# Nanobody substitutions at the surface of RKP

The target was a segment of RKP, an E3 ubiquitin-protein ligase from Arabidopsis thaliana.

Target sequence: KLHGDLDVSVSQREGISVVHHGVGPPIVGLEEFSICGDIRIVKPPLVLESLALFSSARANACIWKGKWMYEVALETSGIQQLGWATLACPFTDQKGVGDADDSYAFDGRRVSKWNKEAEPYGQSWVAGDVIGCCIDLNCDEIYFYRNGVSLGAAFTGIRKLGPGFGYYPAISLSQGERCELNFGAYPF

Starting nanobody (VHH) sequence: QVQLQESGGGLVQAGGSLRLSCTTSLFEFKHYAFSWFRQAPGEEREFVGAISWSGGETDYADSVKGRFTISRDNAKNTFYLQMNSLKTEDTAVYYCAADRAEEYTSPSEYWYWGQGTQVTVSS

Backbone model:
Amino acid sequence: KLHGDLDVSVSQREGISVVHHGVGPPIVGLEEFSICGDIRIVKPPLVLESLALFSSARANACIWKGKWMYEVALETSGIQQLGWATLACPFTDQKGVGDADDSYAFDGRRVSKWNKEAEPYGQSWVAGDVIGCCIDLNCDEIYFYRNGVSLGAAFTGIRKLGPGFGYYPAISLSQGERCELNFGAYPF
Amino acid sequence: QVQLQESGGGLVQAGGSLRLSCTTSLFEFKHYAFSWFRQAPGEEREFVGAISWSGGETDYADSVKGRFTISRDNAKNTFYLQMNSLKTEDTAVYYCAADRAEEYTSPSEYWYWGQGTQVTVSS
């Protein structure tokens, strides 16, 4: 089931509402057939490692409405580009999340946010940090948390896409980078 | 793998200047740190200088400090080495190298390399 469905369940505490507007399986994982580069799932839960010089992956679910989040627990602290991308966003051995205009990323190694270009944003990260990756399609915002503390809105006025185009959780990893993804199977 | 292409080498008299260029088909040039290395016949490649992905930090080997300047122009996808006050000891094949995350002084850390351009400094 989509993270939004789980998010609604988890967020029974009431607040910014998440509406069920997505497509995906009951338990969200990676879309393995669309991985660019070489990503190994090294243990359950979803612990990923990039074996290629640069690798990118999407979750197998997307959303087009509501407020959603996922978390990335960093096992290494190098170049990773964490965020959100459309299905059409090109991933290549040179392009990842945040490199095209229909994708948005936070990179705590370079302390930057990426949407075609870099701008200063956030804080540097270290191994052991948990990065919250949030999208609010009611307010057209993307923002990130580090260890539960807001880093502020990274992107505003993000483009809403028509039918068939939603935003997927998406990550890019430089060689040897490792992280653990939580798409909502565990409490945030 | 994407390759880098150096140009601008040639024969120059001691005390003269040359400007080397390194271009690439890496369409995401702005993500990469770049370095120049050089190799004289029978020797190992040695570090010349590096520039960070943002262009805000540069580093140089002691043997070239004050004489060589590294710069980048992301709009032109080009990385430069300006060599002034050239000495016969600067004679070498010059290579550009790139890494997505870091600039290194060791050649073994780099995956992306140019083919090299010959610089010959005559006395």
């Amino acid at each position: 089931k989509l993270h939004g469905d789980l998010d609604v369940s988890v967020s029974q505490r009431e607040g910014i509402s998440v509406v069920h507007h997505g497509v995906g399986p009951p338990i969200v994982g990676l879309e393995e057939f669309s991985i660019c580069g070489d990503i190994r799932i090294v243990k359950p839960p979803l612990v990923l490692e990039s074996l290629a010089l640069f690798s990118s992956a999407r979750a197998n679910a997307c959303i087009w409405k509501g407020k959603w989040m996922y978390e990335v627990a960093l096992e290494t602290s190098g170049i990773q580009q964490l965020g959100w991308a459309t299905l059409a966003c090109p991933f290549t051995d040179q392009k990842g999340v945040g490199d095209a205009d229909d994708s948005y990323a936070f990179d705590g190694r370079r302390v930057s946010k990426w949407n075609k270009e870099a701008e200063p944003y956030g804080q540097s990260w270290v191994a052991g940090d948990v990065i919250g990756c949030c999208i609010d399609l009611n307010c057209d915002e993307i923002y990130f948390y580090r260890n539960g503390v807001s880093l502020g809105a990274a992107f505003t006025g993000i483009r809403k896409l028509g039918p068939g185009f939603g935003y997927y959780p998406a990550i890019s990893l430089s060689q040897g980078e490792r992280c653990e993804l939580n798409f909502g199977a565990y409490p945030f | 793998q994407v390759q880098l292409q150096e140009s601008g080498g040639g024969l120059v008299q001691a005390g003269g200047s040359l400007r080397l260029s390194c271009t690439t088909s890496l369409f995401e040039f702005k993500h990469y740190a770049f370095s120049w290395f050089r190799q004289a016949p029978g020797e190992e490649r040695e570090f010349v200088g590096a520039i960070s992905w943002s262009g805000g930090e540069t580093d140089y080997a002691d043997s070239v400090k004050g004489r060589f300047t590294i710069s980048r122009d992301n709009a032109k996808n080009t990385f430069y080495l300006q060599m002034n006050s050239l000495k016969t000891e600067d004679t070498a094949v010059y290579y550009c190298a790139a890494d997505r995350a870091e600039e290194y002084t060791s050649p073994s850390e780099y995956w992306y390399w140019g083919q090299g351009t010959q610089v010959t400094v005559s006395s």

The site on RKP combined strand residues (Phe54, Gln81, Ser112, Trp114, Glu117, Ala118) with loop residues (Leu53, Ile79, Gln94, Lys95, Asp99, Arg109, Arg110, Lys116), mixing hydrophobic surfaces with charges of both signs.

All structures were predicted, and each verdict on binding came from computed assessment of their interfaces, not from measurement. Every mutant was made from, and compared with, the best design up to that point, called the baseline. Numbering is sequential along each chain and follows no antibody scheme.

## 1. Arg100 to Thr

Changing the binder's Arg100 to Thr, in CDR3, was predicted to be harmful. The arginine had formed a salt bridge with RKP's Asp99, lain against its Phe54, and hydrogen-bonded to its Gln81 and the backbone of its Gln94. The mutant could not be placed reliably on the target. Short and uncharged, threonine presumably could not span these partners.

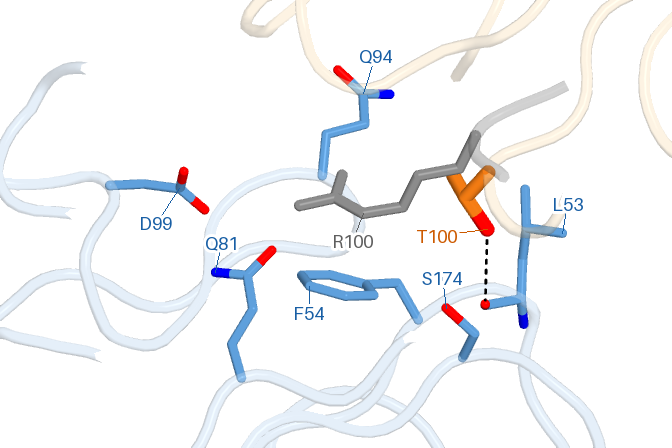
Arg100 to Thr, with the old side chain in gray, the new one in orange, and target residues including Phe54, Gln81, Gln94 and Asp99 in blue. Each close-up shows one of several predicted models, with close polar atoms joined by dashes; the description keeps to bonds found in a majority of the models.

## 2. Ala101 to His

The mutant carrying Ala101 to His, one position further along CDR3, was expected to be a weaker binder. Alanine had only grazed the target's Ile79, yet histidine left the binding arrangement uncertain. A residue with little contact may still have little room to grow.

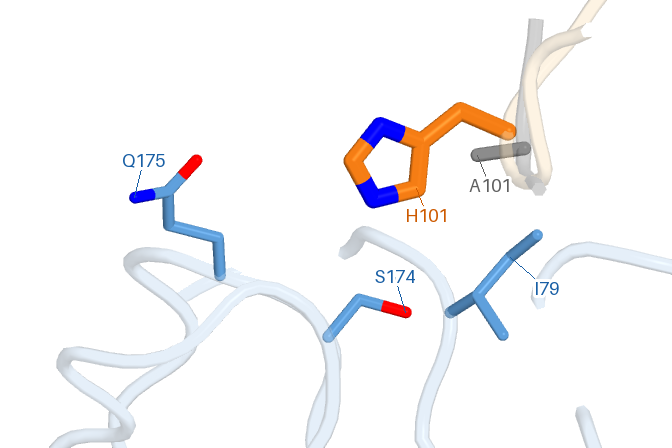
Ala101 to His, with target residues Ile79, Ser174 and Gln175.

## 3. Ala101 to Tyr

Ala101 to Tyr was predicted to be harmful, though with some doubt. Alanine's light touch on RKP's Ile79 gave way to a complex too uncertain to interpret. An aromatic ring can pack well against isoleucine, but this one may have been too bulky.

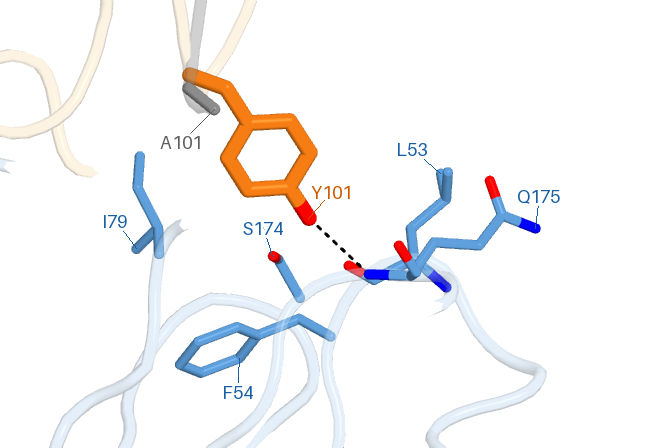
Ala101 to Tyr, with target residues including Leu53, Phe54 and Ile79.

## 4. Ala101 to Gly

With Ala101 to Gly, the nanobody was expected to be a stronger binder, and it became the baseline. Glycine still brushed the target's Ile79 and now also its Arg110, contacts too faint to explain the gain. Together with the two ring substitutions, this suggested that minimal bulk or extra backbone freedom helped CDR3 settle into the site.

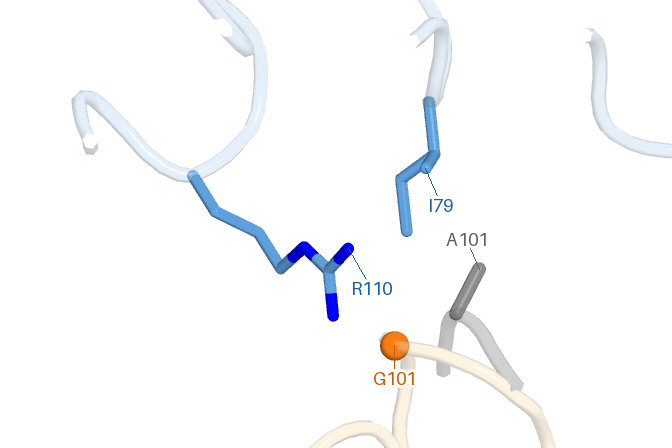
Ala101 to Gly, with target residues Ile79 and Arg110.

## 5. His31 to Ser

In CDR1, His31 to Ser was predicted to be harmful. Histidine had hydrogen-bonded to RKP's Asp99 and Arg110 while resting against its Asp99 and Trp114. Serine kept only the hydrogen bond from its own backbone to Arg110, probably being too short for the rest.

Other binder residues shifted too. Lys30 lost its packing on the target's Trp114. At the target's Gln94, the binder's Glu28 lost packing and its Tyr32 lost a hydrogen bond, while its Val2 and Leu26 gained packing.

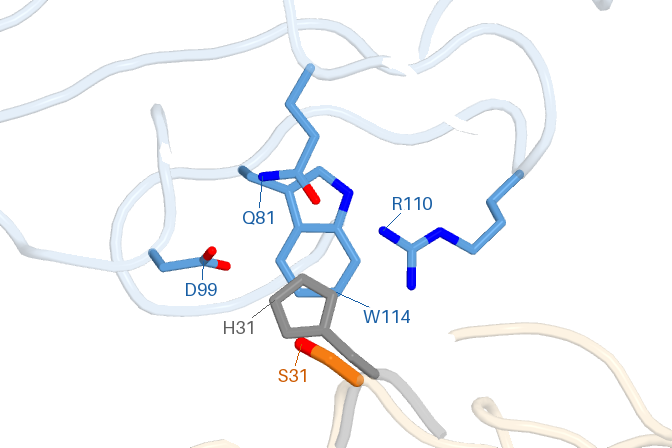
His31 to Ser, with target residues Gln81, Asp99, Arg110 and Trp114.

## 6. Trp53 to Tyr

A much weaker binder was expected from Trp53 to Tyr in CDR2. Tryptophan had lain across the target's Arg110, Trp114 and Ala118, whereas tyrosine yielded no dependable model of the complex. Being aromatic was apparently insufficient, and this patch may have needed the broad double ring of tryptophan.

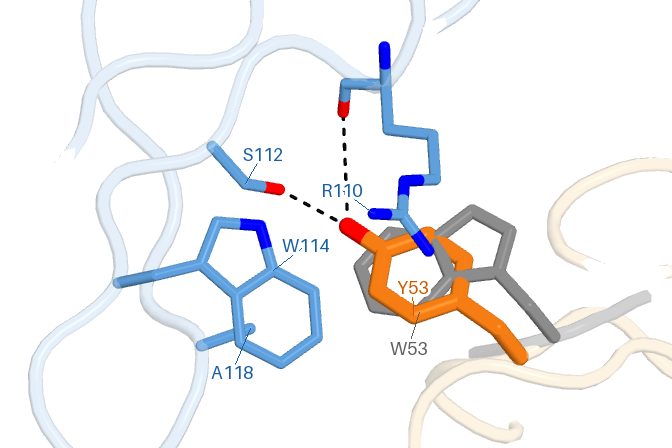
Trp53 to Tyr, with target residues Arg110, Ser112, Trp114 and Ala118.

## 7. Arg100 to His

The CDR3 substitution Arg100 to His was predicted to be very harmful. Arginine's links to RKP's Phe54, Gln81, Gln94 and Asp99 had no trustworthy counterpart in the mutant model. Histidine offers nitrogen donors, but it is shorter and mostly neutral, which likely made it a poor partner for Asp99 from this position.

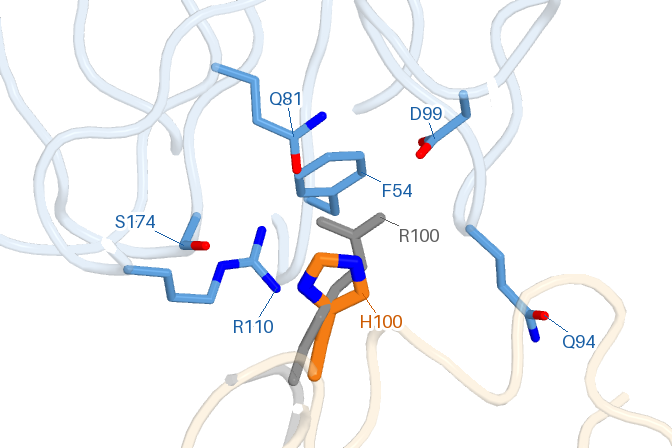
Arg100 to His, with target residues including Phe54, Gln81, Asp99 and Arg110.

## 8. Arg100 to Asn

After Arg100 to Asn, the nanobody was expected to be a far weaker binder. Asparagine can donate hydrogen bonds but cannot replace the salt bridge to the target's Asp99, and the mutant's placement was unresolved. All three replacements suggested that arginine's reach and charge outweighed any repulsion from the target's nearby Arg110.

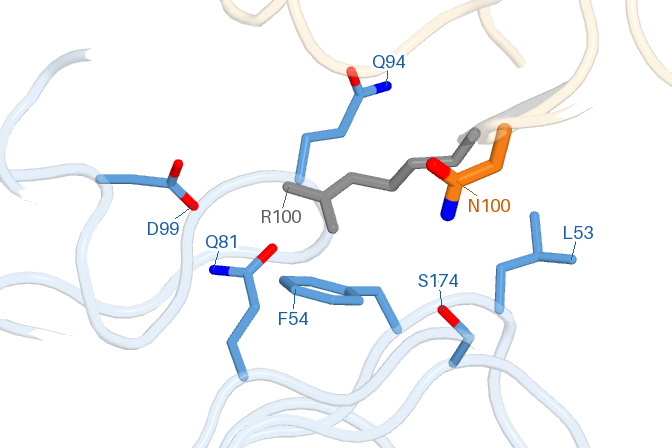
Arg100 to Asn, with target residues including Phe54, Gln81, Gln94 and Asp99.

## 9. His31 to Tyr

His31 to Tyr in CDR1 was predicted to be severely harmful. Histidine had bridged RKP's Asp99 and Arg110, but with tyrosine no convincing binding mode emerged. Histidine's compact ring can donate and accept hydrogen bonds at once, in a geometry that a longer phenol probably could not copy.

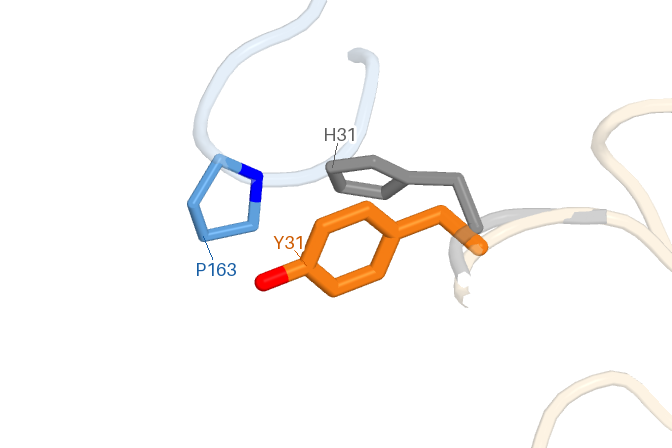
His31 to Tyr, with the old binder laid onto the new pose and the target's Pro163 drawn.

## 10. Trp111 to Tyr

Trp111 to Tyr in CDR3 was predicted to be helpful, and it joined Gly101 in the baseline. Both rings packed against the target's Leu53, so the contacts did not explain the difference. The smaller ring may simply have fitted this hydrophobic spot more easily.

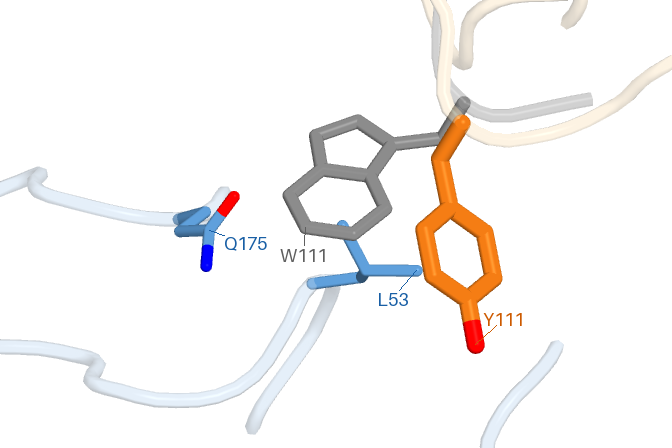
Trp111 to Tyr, with target residues Leu53 and Gln175.

## 11. Leu26 to Ser

The CDR1 substitution Leu26 to Ser was predicted to be harmless but of no benefit, so the baseline kept leucine. Either residue only skimmed RKP's Gln94, suggesting that a hydrophobic side chain contributed little here.

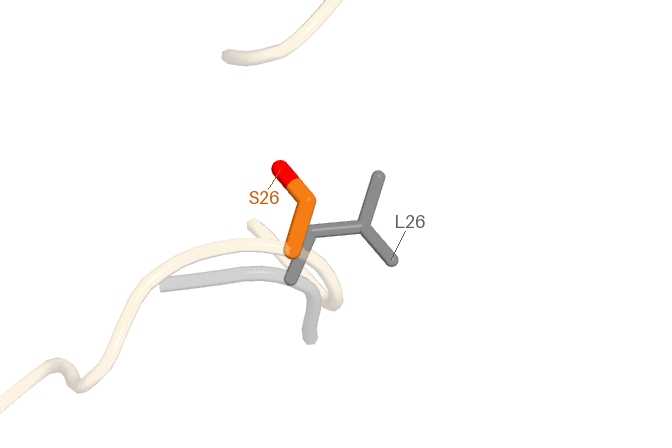
Leu26 to Ser, with no target residue close enough to be drawn.

## 12. Lys30 to Thr

Changing Lys30 to Thr in CDR1 was expected to give a weaker binder. Lysine had packed on the target's Trp114, hydrogen-bonded to the backbone of its Lys116 and formed a salt bridge with its Glu117. Threonine retained just a glancing contact with Trp114, presumably for lack of length and charge.

Nearby, the binder's His31 gained packing on RKP's Arg110. The binder's Glu28, however, lost its backbone hydrogen bond to RKP's Gln94 and its salt bridge with RKP's Lys95, and now sat near the target's like-charged Asp99.

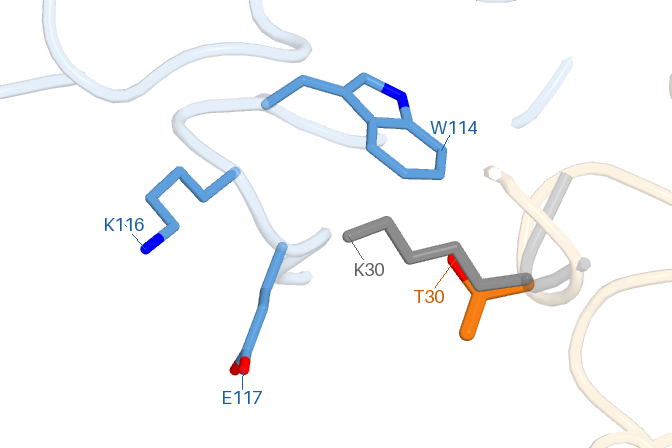
Lys30 to Thr, with target residues Trp114, Lys116 and Glu117.

## 13. His31 to Phe

The His31 to Phe mutant was expected to be a much weaker binder. Phenylalanine has no polar side-chain atoms to reproduce histidine's hydrogen bonds with the target's Asp99 and Arg110, and the complex could not be modelled with confidence. Since both larger rings cost more than serine had, crowding may have compounded the lost bonds.

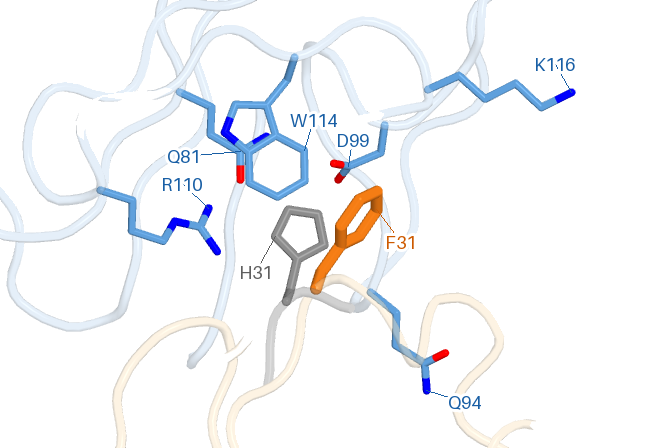
His31 to Phe, with target residues including Asp99, Arg110 and Trp114.

## 14. Leu26 to Gly

Leu26 to Gly in CDR1 was predicted to be helpful and was kept. Glycine, like leucine, scarcely reached RKP's Gln94, so the contacts offered no explanation. Because serine had made little difference, glycine's backbone freedom seemed a likelier cause than the mere removal of leucine.

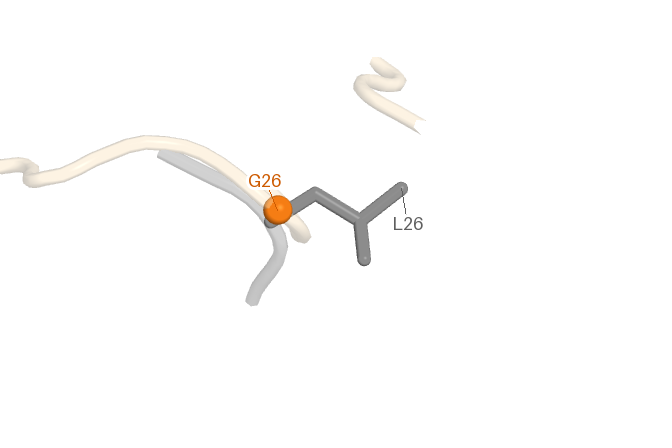
Leu26 to Gly, with no target residue near enough to show.

## The resulting design and the target's preferences

The best design combined Leu26 to Gly, Ala101 to Gly and Trp111 to Tyr. It was expected to be a far stronger binder than the starting nanobody, and its interface was modelled with confidence.

Final sequence: QVQLQESGGGLVQAGGSLRLSCTTSGFEFKHYAFSWFRQAPGEEREFVGAISWSGGETDYADSVKGRFTISRDNAKNTFYLQMNSLKTEDTAVYYCAADRGEEYTSPSEYYYWGQGTQVTVSS

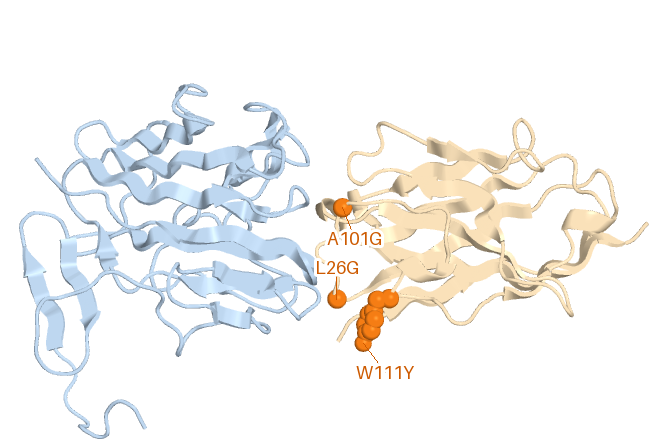
The whole final complex, with the target in pale blue, the binder in pale orange and the side chains that differ from the start as orange spheres.

The predictions favored an interface carried by four binder residues: a long, positive Arg100 reaching RKP's Asp99, a compact, polar His31 between RKP's Asp99 and Arg110, a broad Trp53 over RKP's Arg110, Trp114 and Ala118, and a long Lys30 beside RKP's Trp114 and Lys116. The binder's Glu28 and Glu102 formed salt bridges with the target's Lys95 and Arg109, respectively, but were never varied.

Around that core, the predictions favored glycine at binder positions 26 and 101 and tyrosine over tryptophan at 111. They argued against shorter, neutral residues at 30 or 100, a smaller ring at 53, serine or larger rings at 31, and bulky side chains at 101.